User: The target is a YokE-like PH domain-containing protein from Clostridia bacterium.

Target sequence: MKQELEQKIQKILASNFETPSIFRTVLKKELAITEKEEILDIVNIQREYADAVKKTQIYSPAVLLIATTYGLIVVEEGQTALELDYGGYRIRHIMYSKIQCLEFDTCLLLGVFKLVLGTGNEPDLLIEFNTARNYYEFEALVDNVRRKMVENERALHA

Starting minibinder: GLGFADRMLDLFDRAERRPFSDDDFEELRELLAEYADYYAVSDEEKRRILDKLDRIRRSPDSYRRMKRAARDMRNTKFFRYYLRNR

The predicted pose of the binder on its target:
Amino acid sequence: MKQELEQKIQKILASNFETPSIFRTVLKKELAITEKEEILDIVNIQREYADAVKKTQIYSPAVLLIATTYGLIVVEEGQTALELDYGGYRIRHIMYSKIQCLEFDTCLLLGVFKLVLGTGNEPDLLIEFNTARNYYEFEALVDNVRRKMVENERALHA
Amino acid sequence: GLGFADRMLDLFDRAERRPFSDDDFEELRELLAEYADYYAVSDEEKRRILDKLDRIRRSPDSYRRMKRAARDMRNTKFFRYYLRNR
């Protein structure tokens, strides 16, 4: 719901050291998201630490997925210690009209969200997530993306 | 390191070699609950995972399903990291 989405966004905006600063920049629409784009849903895959109590030594960097009115934006923090220290990131923009297939494969702890984007020459999106933490968030994201894919198909054939 | 992780890895090996007994399922269930606590997972997400294990247990093809589940869990980012660094 809209209130739940606002709460998820505010949690990221209010975070200090556990969330990459690039996520806040994007959610404030200071980068990547235009003023006319509406955010429909987000999934925040939090950092995973070798010591989850002390929150030291990141072995799985954070990822933010943003469903907008135009497509999916994927923001990944850097994967190496150097990239993390320099605030490195990658942003990928995926228009709903460019998604050929959506795969959502889950088991006890392993979840895989996959978007097939091209004829084999364009890299697919493959996001591994921990179903202990992000299952329902990804379930909702899948519903949003699928609805947009259906809407785009109807518009193309109307 | 983490005692529950080592015990889960032992159970993953057992799942490859033989059908899980009721005791094996109960042990994995307890370890998954401990795993969920380690990740500070919500009560709702914790129940969902444990319910999914219970569904595998009740399935007529539980051996095949548990074997796949064990392989998938071993291949998570957590266990890949843990195995490289223990």
């Amino acid at each position: 719901m809209k209130q739940e989405l606002e709460q998820k966004i505010q949690k990221i905006l209010a975070s200090n050291f556990e969330t990459p600063s690039i996520f806040r920049t994007v959610l404030k629409k200071e980068l990547a998201i235009t003023e006319k784009e509406e955010i429909l849903d987000i999934v925040n895959i939090q950092r995973e630490y070798a010591d989850a109590v002390k929150k030291t030594q990141i072995y799985s960097p954070a990822v933010l997925l943003i469903a907008t009115t135009y497509g999916l934006i994927v923001v990944e923090e850097g994967q190496t210690a150097l990239e993390l220290d320099y605030g490195g990131y990658r942003i990928r923009h995926i228009m709903y009209s460019k998604i050929q297939c959506l795969e959502f494969d889950t088991c006890l702890l392993l979840g895989v969200f996959k978007l097939v984007l091209g004829t084999g020459n364009e890299p697919d999106l493959l996001i591994e997530f921990n179903t202990a933490r992000n299952y329902y968030e990804f379930e909702a994201l899948v519903d949003n993306v699928r609805r947009k894919m259906v809407e785009n198909e109807r518009a193309l054939h109307a | 390191g983490l005692g529950f992780a080592d015990r889960m890895l032992d159970l993953f090996d057992r799942a490859e070699r033989r059908p899980f007994s009721d005791d094996d399922f109960e042990e994995l269930r307890e370890l998954l609950a401990e795993y969920a606590d380690y990740y500070a997972v919500s009560d709702e997400e914790k129940r969902r995972i444990l319910d999914k294990l219970d569904r595998i247990r009740r399935s007529p093809d539980s051996y095949r399903r548990m074997k796949r589940a064990a392989r998938d869990m071993r291949n998570t980012k957590f266990f890949r990291y843990y195995l490289r660094n223990r």

All structures and changes in binding here are computed predictions, unconfirmed by measurement.

What does K77S do in the binder's helix 5?

Advisor: It is predicted to impair binding. K77 hydrogen-bonds to target S60 and holds target E128 through packing and a backbone hydrogen bond. The much shorter serine trades these for a hydrogen bond to target E48, and binder Y38 and Y81 also lose contacts. The starting design remains the reference, the best design so far, on which each variant is built and against which it is judged.

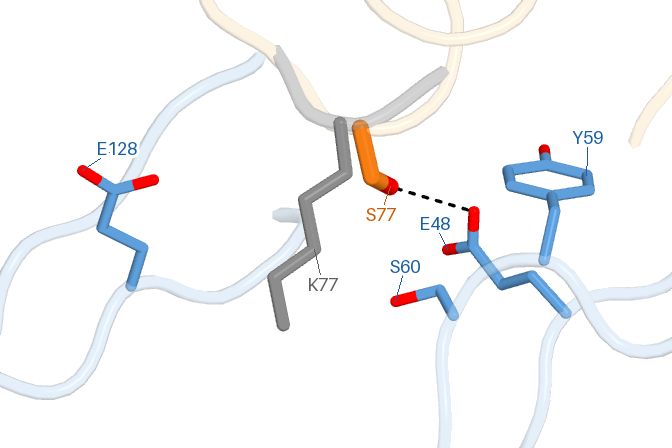
K77S, with the old side chain gray, the new one orange, and target E48, Y59, S60 and E128 blue. The close-ups each come from a single predicted structure, whose polar contacts are dashed; a bond that most other predictions lack is treated as absent in the text.

User: What about R80H, in the same helix?

Advisor: This mutation is also predicted to impair binding. R80 forms a salt bridge with target E128, whereas the histidine variant cannot be placed reliably on the target. Histidine is shorter and mostly uncharged, so it probably cannot maintain that pairing.

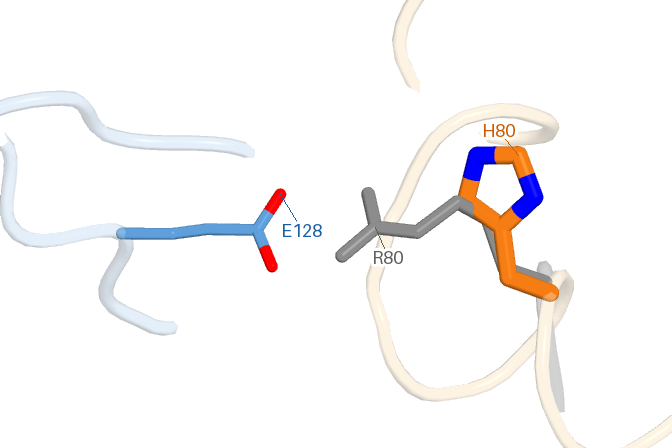
R80H beside target E128.

User: And R57E, in helix 3?

Advisor: The charge reversal is predicted to impair binding severely. R57 has no consistent contact with the target, yet the variant has no dependable bound arrangement. The contacts do not explain this result.

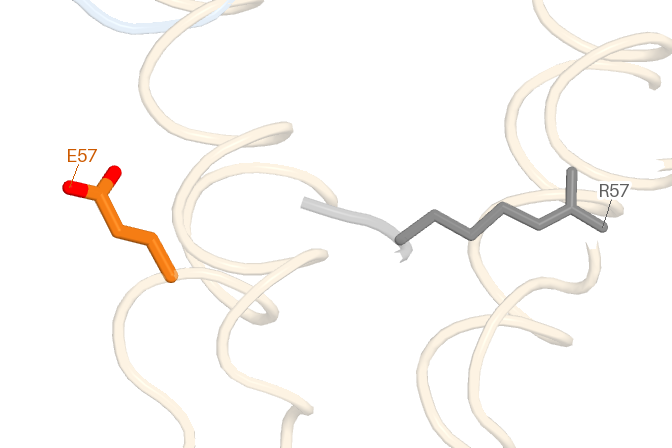
R57E laid onto the reference pose, with no target residue close enough to draw.

User: How does N75W in helix 4 fare?

Advisor: Predicted binding is about the same, so the reference stays. Asparagine and tryptophan both only graze target E128, and binder A69 loses contact with target L108. The large ring apparently finds little extra surface to cover.

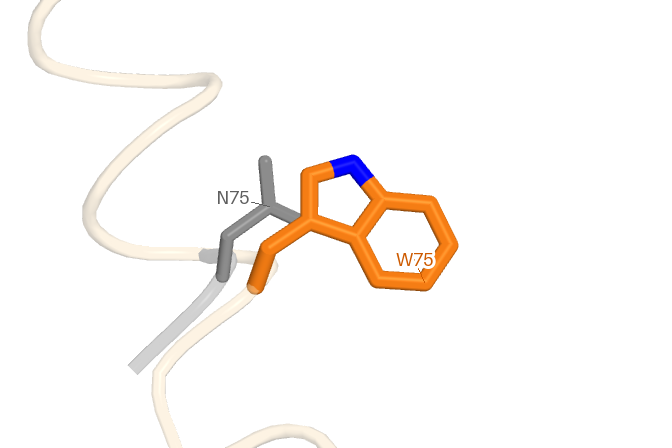
N75W, with no target residue near enough to draw.

User: What happens with F78S+Y81R, both in helix 5?

Advisor: Together they are predicted to impair binding greatly. Y81 rests against target A50 and Y59 and hydrogen-bonds to target Q57, while F78 brushes Y59. With both rings replaced by polar side chains, the binder's placement becomes uncertain. Losing aromatic cover over Y59 is a plausible cause, though neither mutation can be blamed individually.

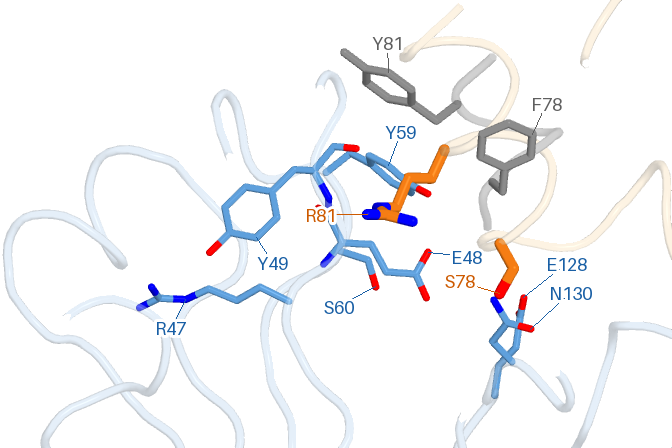
F78S+Y81R laid onto the reference pose, near target residues including E48, Y49, Y59 and S60.

User: What does A69I do in helix 4?

Advisor: It leaves predicted binding essentially unchanged and is not kept. Isoleucine lies against target L108 just as alanine does, but other contacts disappear, including that of binder I56 with L108. The added bulk may simply redistribute the packing.

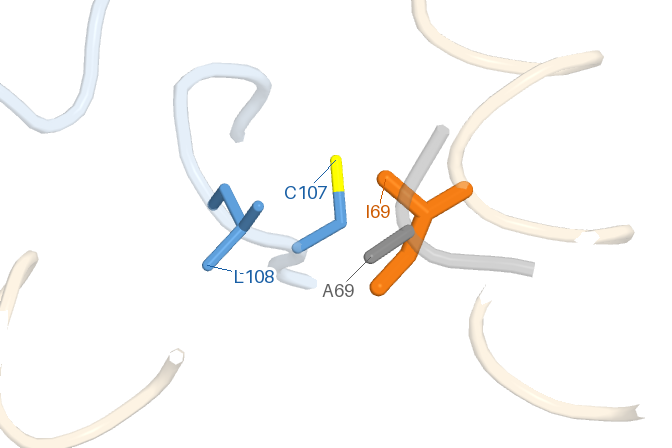
A69I beside target C107 and L108.

User: And R68K, next door?

Advisor: No appreciable change in binding is predicted, and the reference stands. R68 only skims target D105, and lysine keeps the positive charge without making a steady contact. Binder A69 loses target L108 and binder K77 loses target E128, at no evident cost.

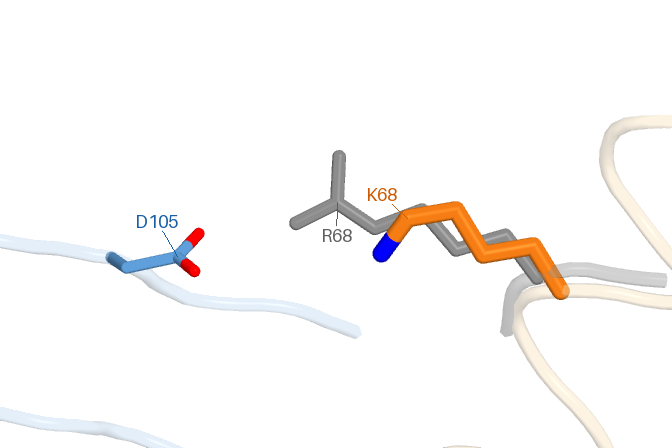
R68K near target D105.

User: What is the effect of Y35N in helix 2?

Advisor: It is predicted to impair binding sharply. Y35 both packs against target L109 and hydrogen-bonds to target N130, and without it no reliable complex emerges. Asparagine can form hydrogen bonds, but probably lacks the reach and nonpolar surface to do both jobs.

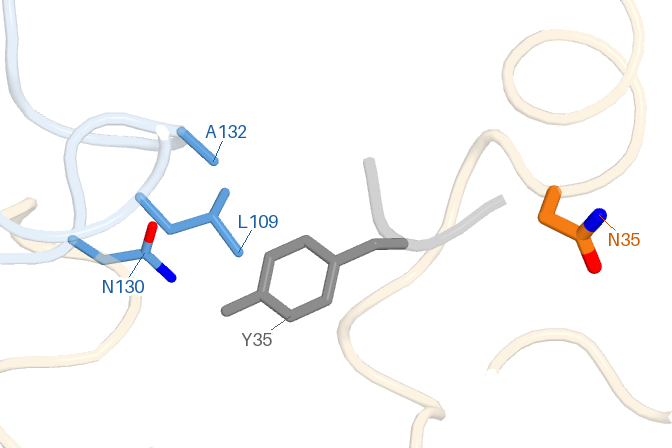
Y35N laid onto the reference pose, with target L109, N130 and A132.

User: How about L53K+K77M, in helices 3 and 5?

Advisor: This pair is predicted to impair binding heavily. In the reference, L53 meets target L108, and K77 engages target S60 and E128; the variant has no trustworthy placement. One mutation puts a charge beside a leucine and the other removes a hydrogen-bonding amine, so either or both could be responsible.

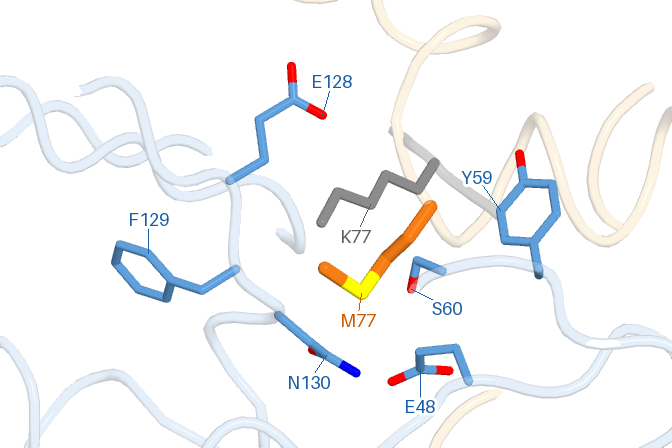
K77M among target residues including Y59, S60 and E128.

User: What comes of I56E+R68S, in helices 3 and 4?

Advisor: Binding is predicted to be impaired. I56 touches target L108 and R68 lies at the edge of target D105, but the new contacts are too uncertain to describe. A carboxylate probably suits the nonpolar L108 poorly, although the loss of charge at position 68 may contribute.

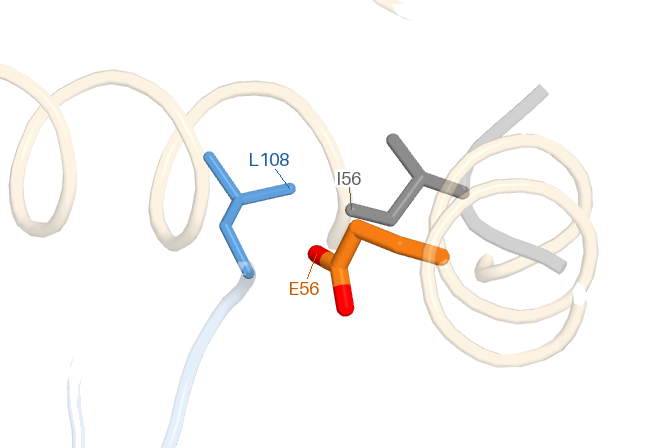
I56E beside target L108.

User: And L32V, in helix 2?

Advisor: Predicted binding holds about level, and the mutation is not carried forward. L32 reaches target L109, while the shorter valine makes no steady contact. Around target L108, binder I49 gains contact as K52, I56 and A69 lose it, suggesting that this patch tolerates some repacking.

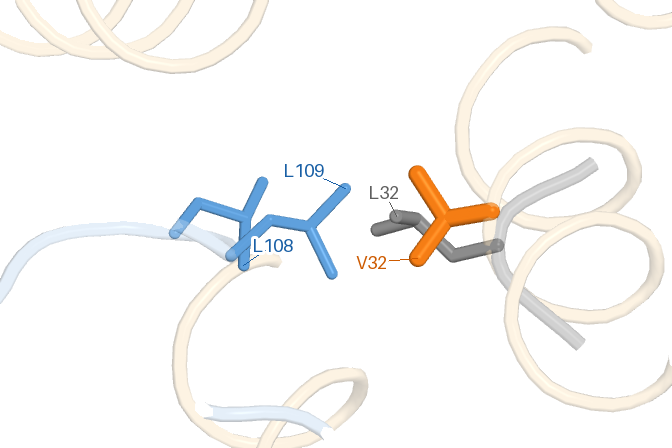
L32V with target L108 and L109.

User: What does E45I do in helix 3?

Advisor: It makes little difference to predicted binding, so E45 stays. Both side chains lie against target A132 and Y136. Binder E44 gains a hydrogen bond to Y136, while binder R48 loses one to the backbone of target T131 and binder K52 loses packing. The negative charge at position 45 appears dispensable.

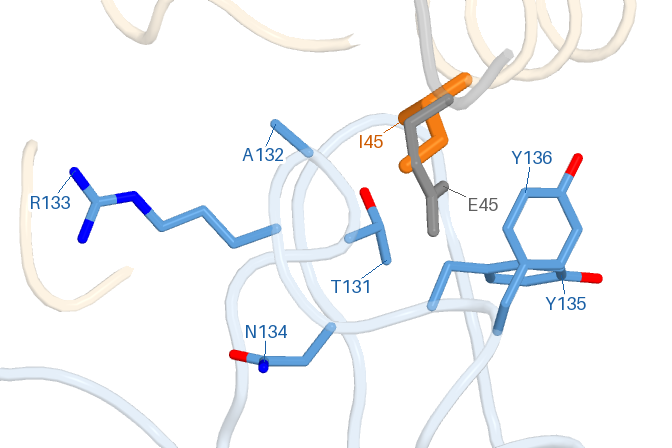
E45I beside target residues T131 through Y136.

User: What about Y39F, in helix 2?

Advisor: It is predicted to improve binding greatly, and this variant becomes the reference. Y39 hydrogen-bonds to target Y59 and leans on target R133. Phenylalanine gives up that hydrogen bond, packs against both E48 and R133 of the target, and adds a hydrogen bond from its own backbone to R133. Burying a hydroxyl means stripping away water, so a plain ring may sit more comfortably against the carbon portions of these charged side chains.

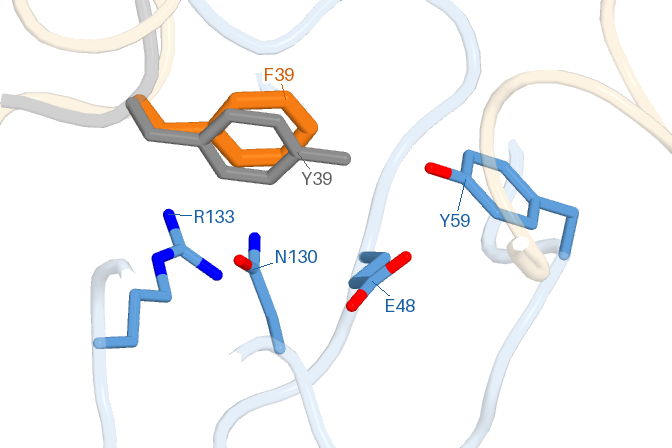
Y39F with target E48, Y59, N130 and R133.

User: How does V41F+F78M fare, in the loop after helix 2 and in helix 5?

Advisor: Against the new reference, it is predicted to impair binding. F41 keeps valine's contacts with target A132 and R133 and adds N130, while M78 touches target Y59 as F78 now does. Despite further gains nearby, binder F39 loses target E48, binder L32 loses target L109, and binder Y38 loses a hydrogen bond. The larger loop residue may displace helix 2, but its effect cannot be separated from that of F78M.

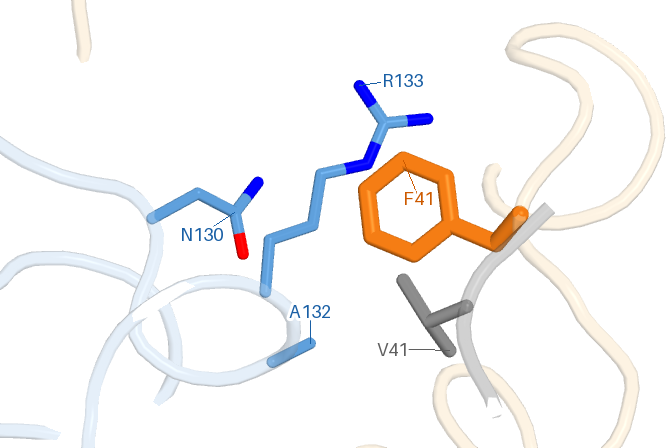
V41F beside target N130, A132 and R133.

User: And F39D, in helix 2?

Advisor: This mutation is predicted to impair binding strongly, so F39 stays. Aspartate gains a salt bridge with target R133 and a hydrogen bond to target N130, but it loses the ring's packing and brings a negative charge close to target E48. Together with Y39F, this suggests that the site prefers nonpolar bulk to extra polar bonds, despite its charged lining.

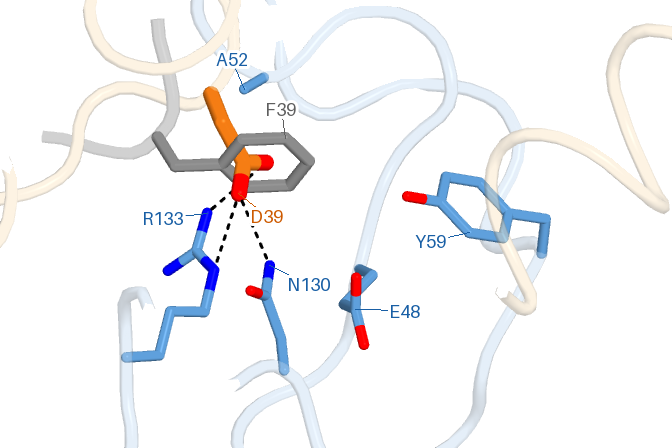
F39D among target residues including E48, N130 and R133.

User: What happens with K52R+L53M, in helix 3?

Advisor: The combination is predicted to impair binding and is dropped. K52 lies along target C107 and L108 and hydrogen-bonds to the C107 backbone. Arginine turns instead to target T131 and Y135, and binder R48 loses its bond to the T131 backbone. M53 retains leucine's contact with L108. The arginines may compete, although a cost from methionine cannot be excluded.

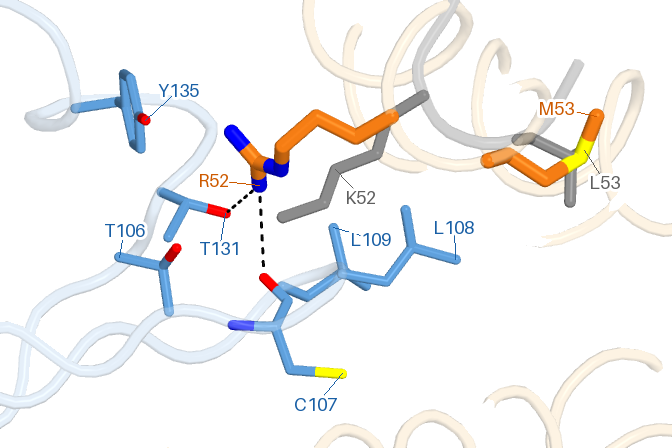
K52R+L53M with target residues including C107, L108, T131 and Y135.

User: What about K52E+D72A, in helices 3 and 4?

Advisor: The pair is predicted to improve binding, and both mutations join Y39F in the reference. E52 still packs against target L108 and hydrogen-bonds to its backbone in place of C107's. A72 keeps aspartate's contacts with target C107 and L110, and binder A69 regains L108. Glutamate can accept a bond from a backbone amide, and alanine removes a charge from nonpolar surroundings. Either could account for the gain, since neither is tested alone.

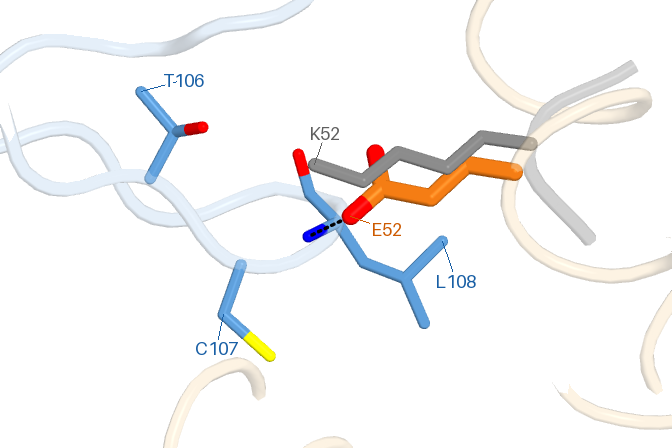
K52E beside target T106, C107 and L108.

User: And E45Q, in helix 3?

Advisor: Binding is predicted to improve, and the mutation is kept. Glutamine preserves the packing against target Y136 and adds a hydrogen bond to the backbone of target R133. Its amide can donate a hydrogen bond, which a carboxylate cannot. Because E45I also removes the charge but brings no gain, the new bond is the likelier explanation, though that variant is built on an earlier reference.

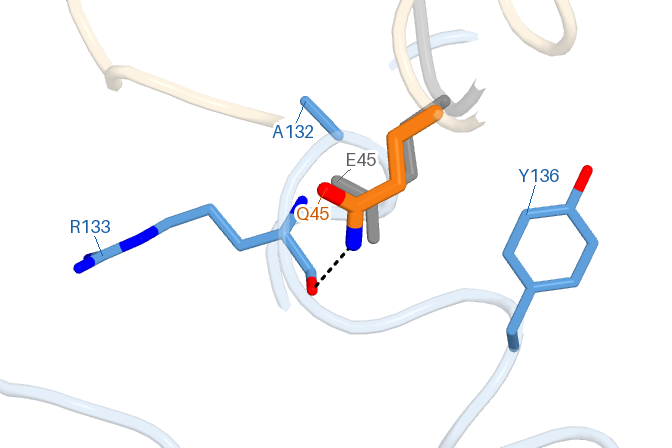
E45Q with target A132, R133 and Y136.

User: Which design is best overall?

Advisor: It is Y39F+E45Q+K52E+D72A, which is predicted to improve binding greatly over the start.

Final sequence: GLGFADRMLDLFDRAERRPFSDDDFEELRELLAEYADYFAVSDEQKRRILDELDRIRRSPDSYRRMKRAARAMRNTKFFRYYLRNR

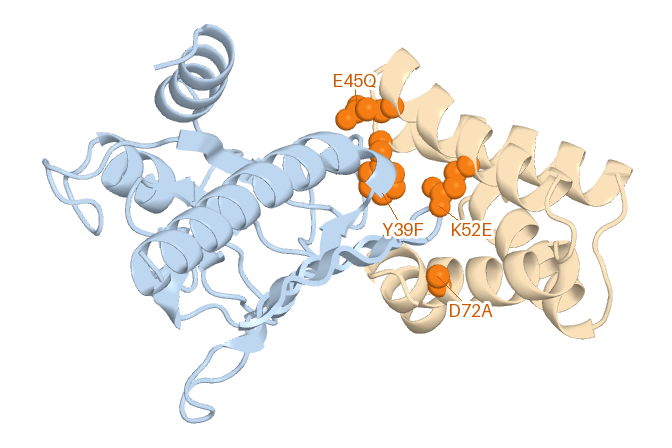
The final complex, with the target pale blue, the binder pale orange and the side chains of Y39F+E45Q+K52E+D72A as orange spheres.

User: What does this target want from a binder?

Advisor: The predictions favor largely nonpolar cover over target C107 to L110, supplied by binder L32, Y35, I49, L53, I56, A69, A72, M73 and T76. Binder E52 adds a hydrogen bond to the backbone there, though its benefit is seen only together with A72.

Around target N130 to Y136, they favor a tyrosine at binder position 35 that both packs and hydrogen-bonds, a ring without a hydroxyl at 39, and a neutral amide at 45, supported by V41 and R48. In helix 5, they favor the long, positive K77 and R80 facing target S60 and E128, and the aromatic pair F78 and Y81 against target Y59.

They disfavor small polar replacements at binder positions 35, 39 and 77, histidine at 80 and, for unclear reasons, glutamate at 57. Paired mutations suggest, less firmly, avoiding charges at 53 and 56, extra bulk at 41 and arginine at 52. Larger side chains at 69 and 75 bring no predicted benefit, and even a new salt bridge at 39 does not make up for replacing the ring with aspartate.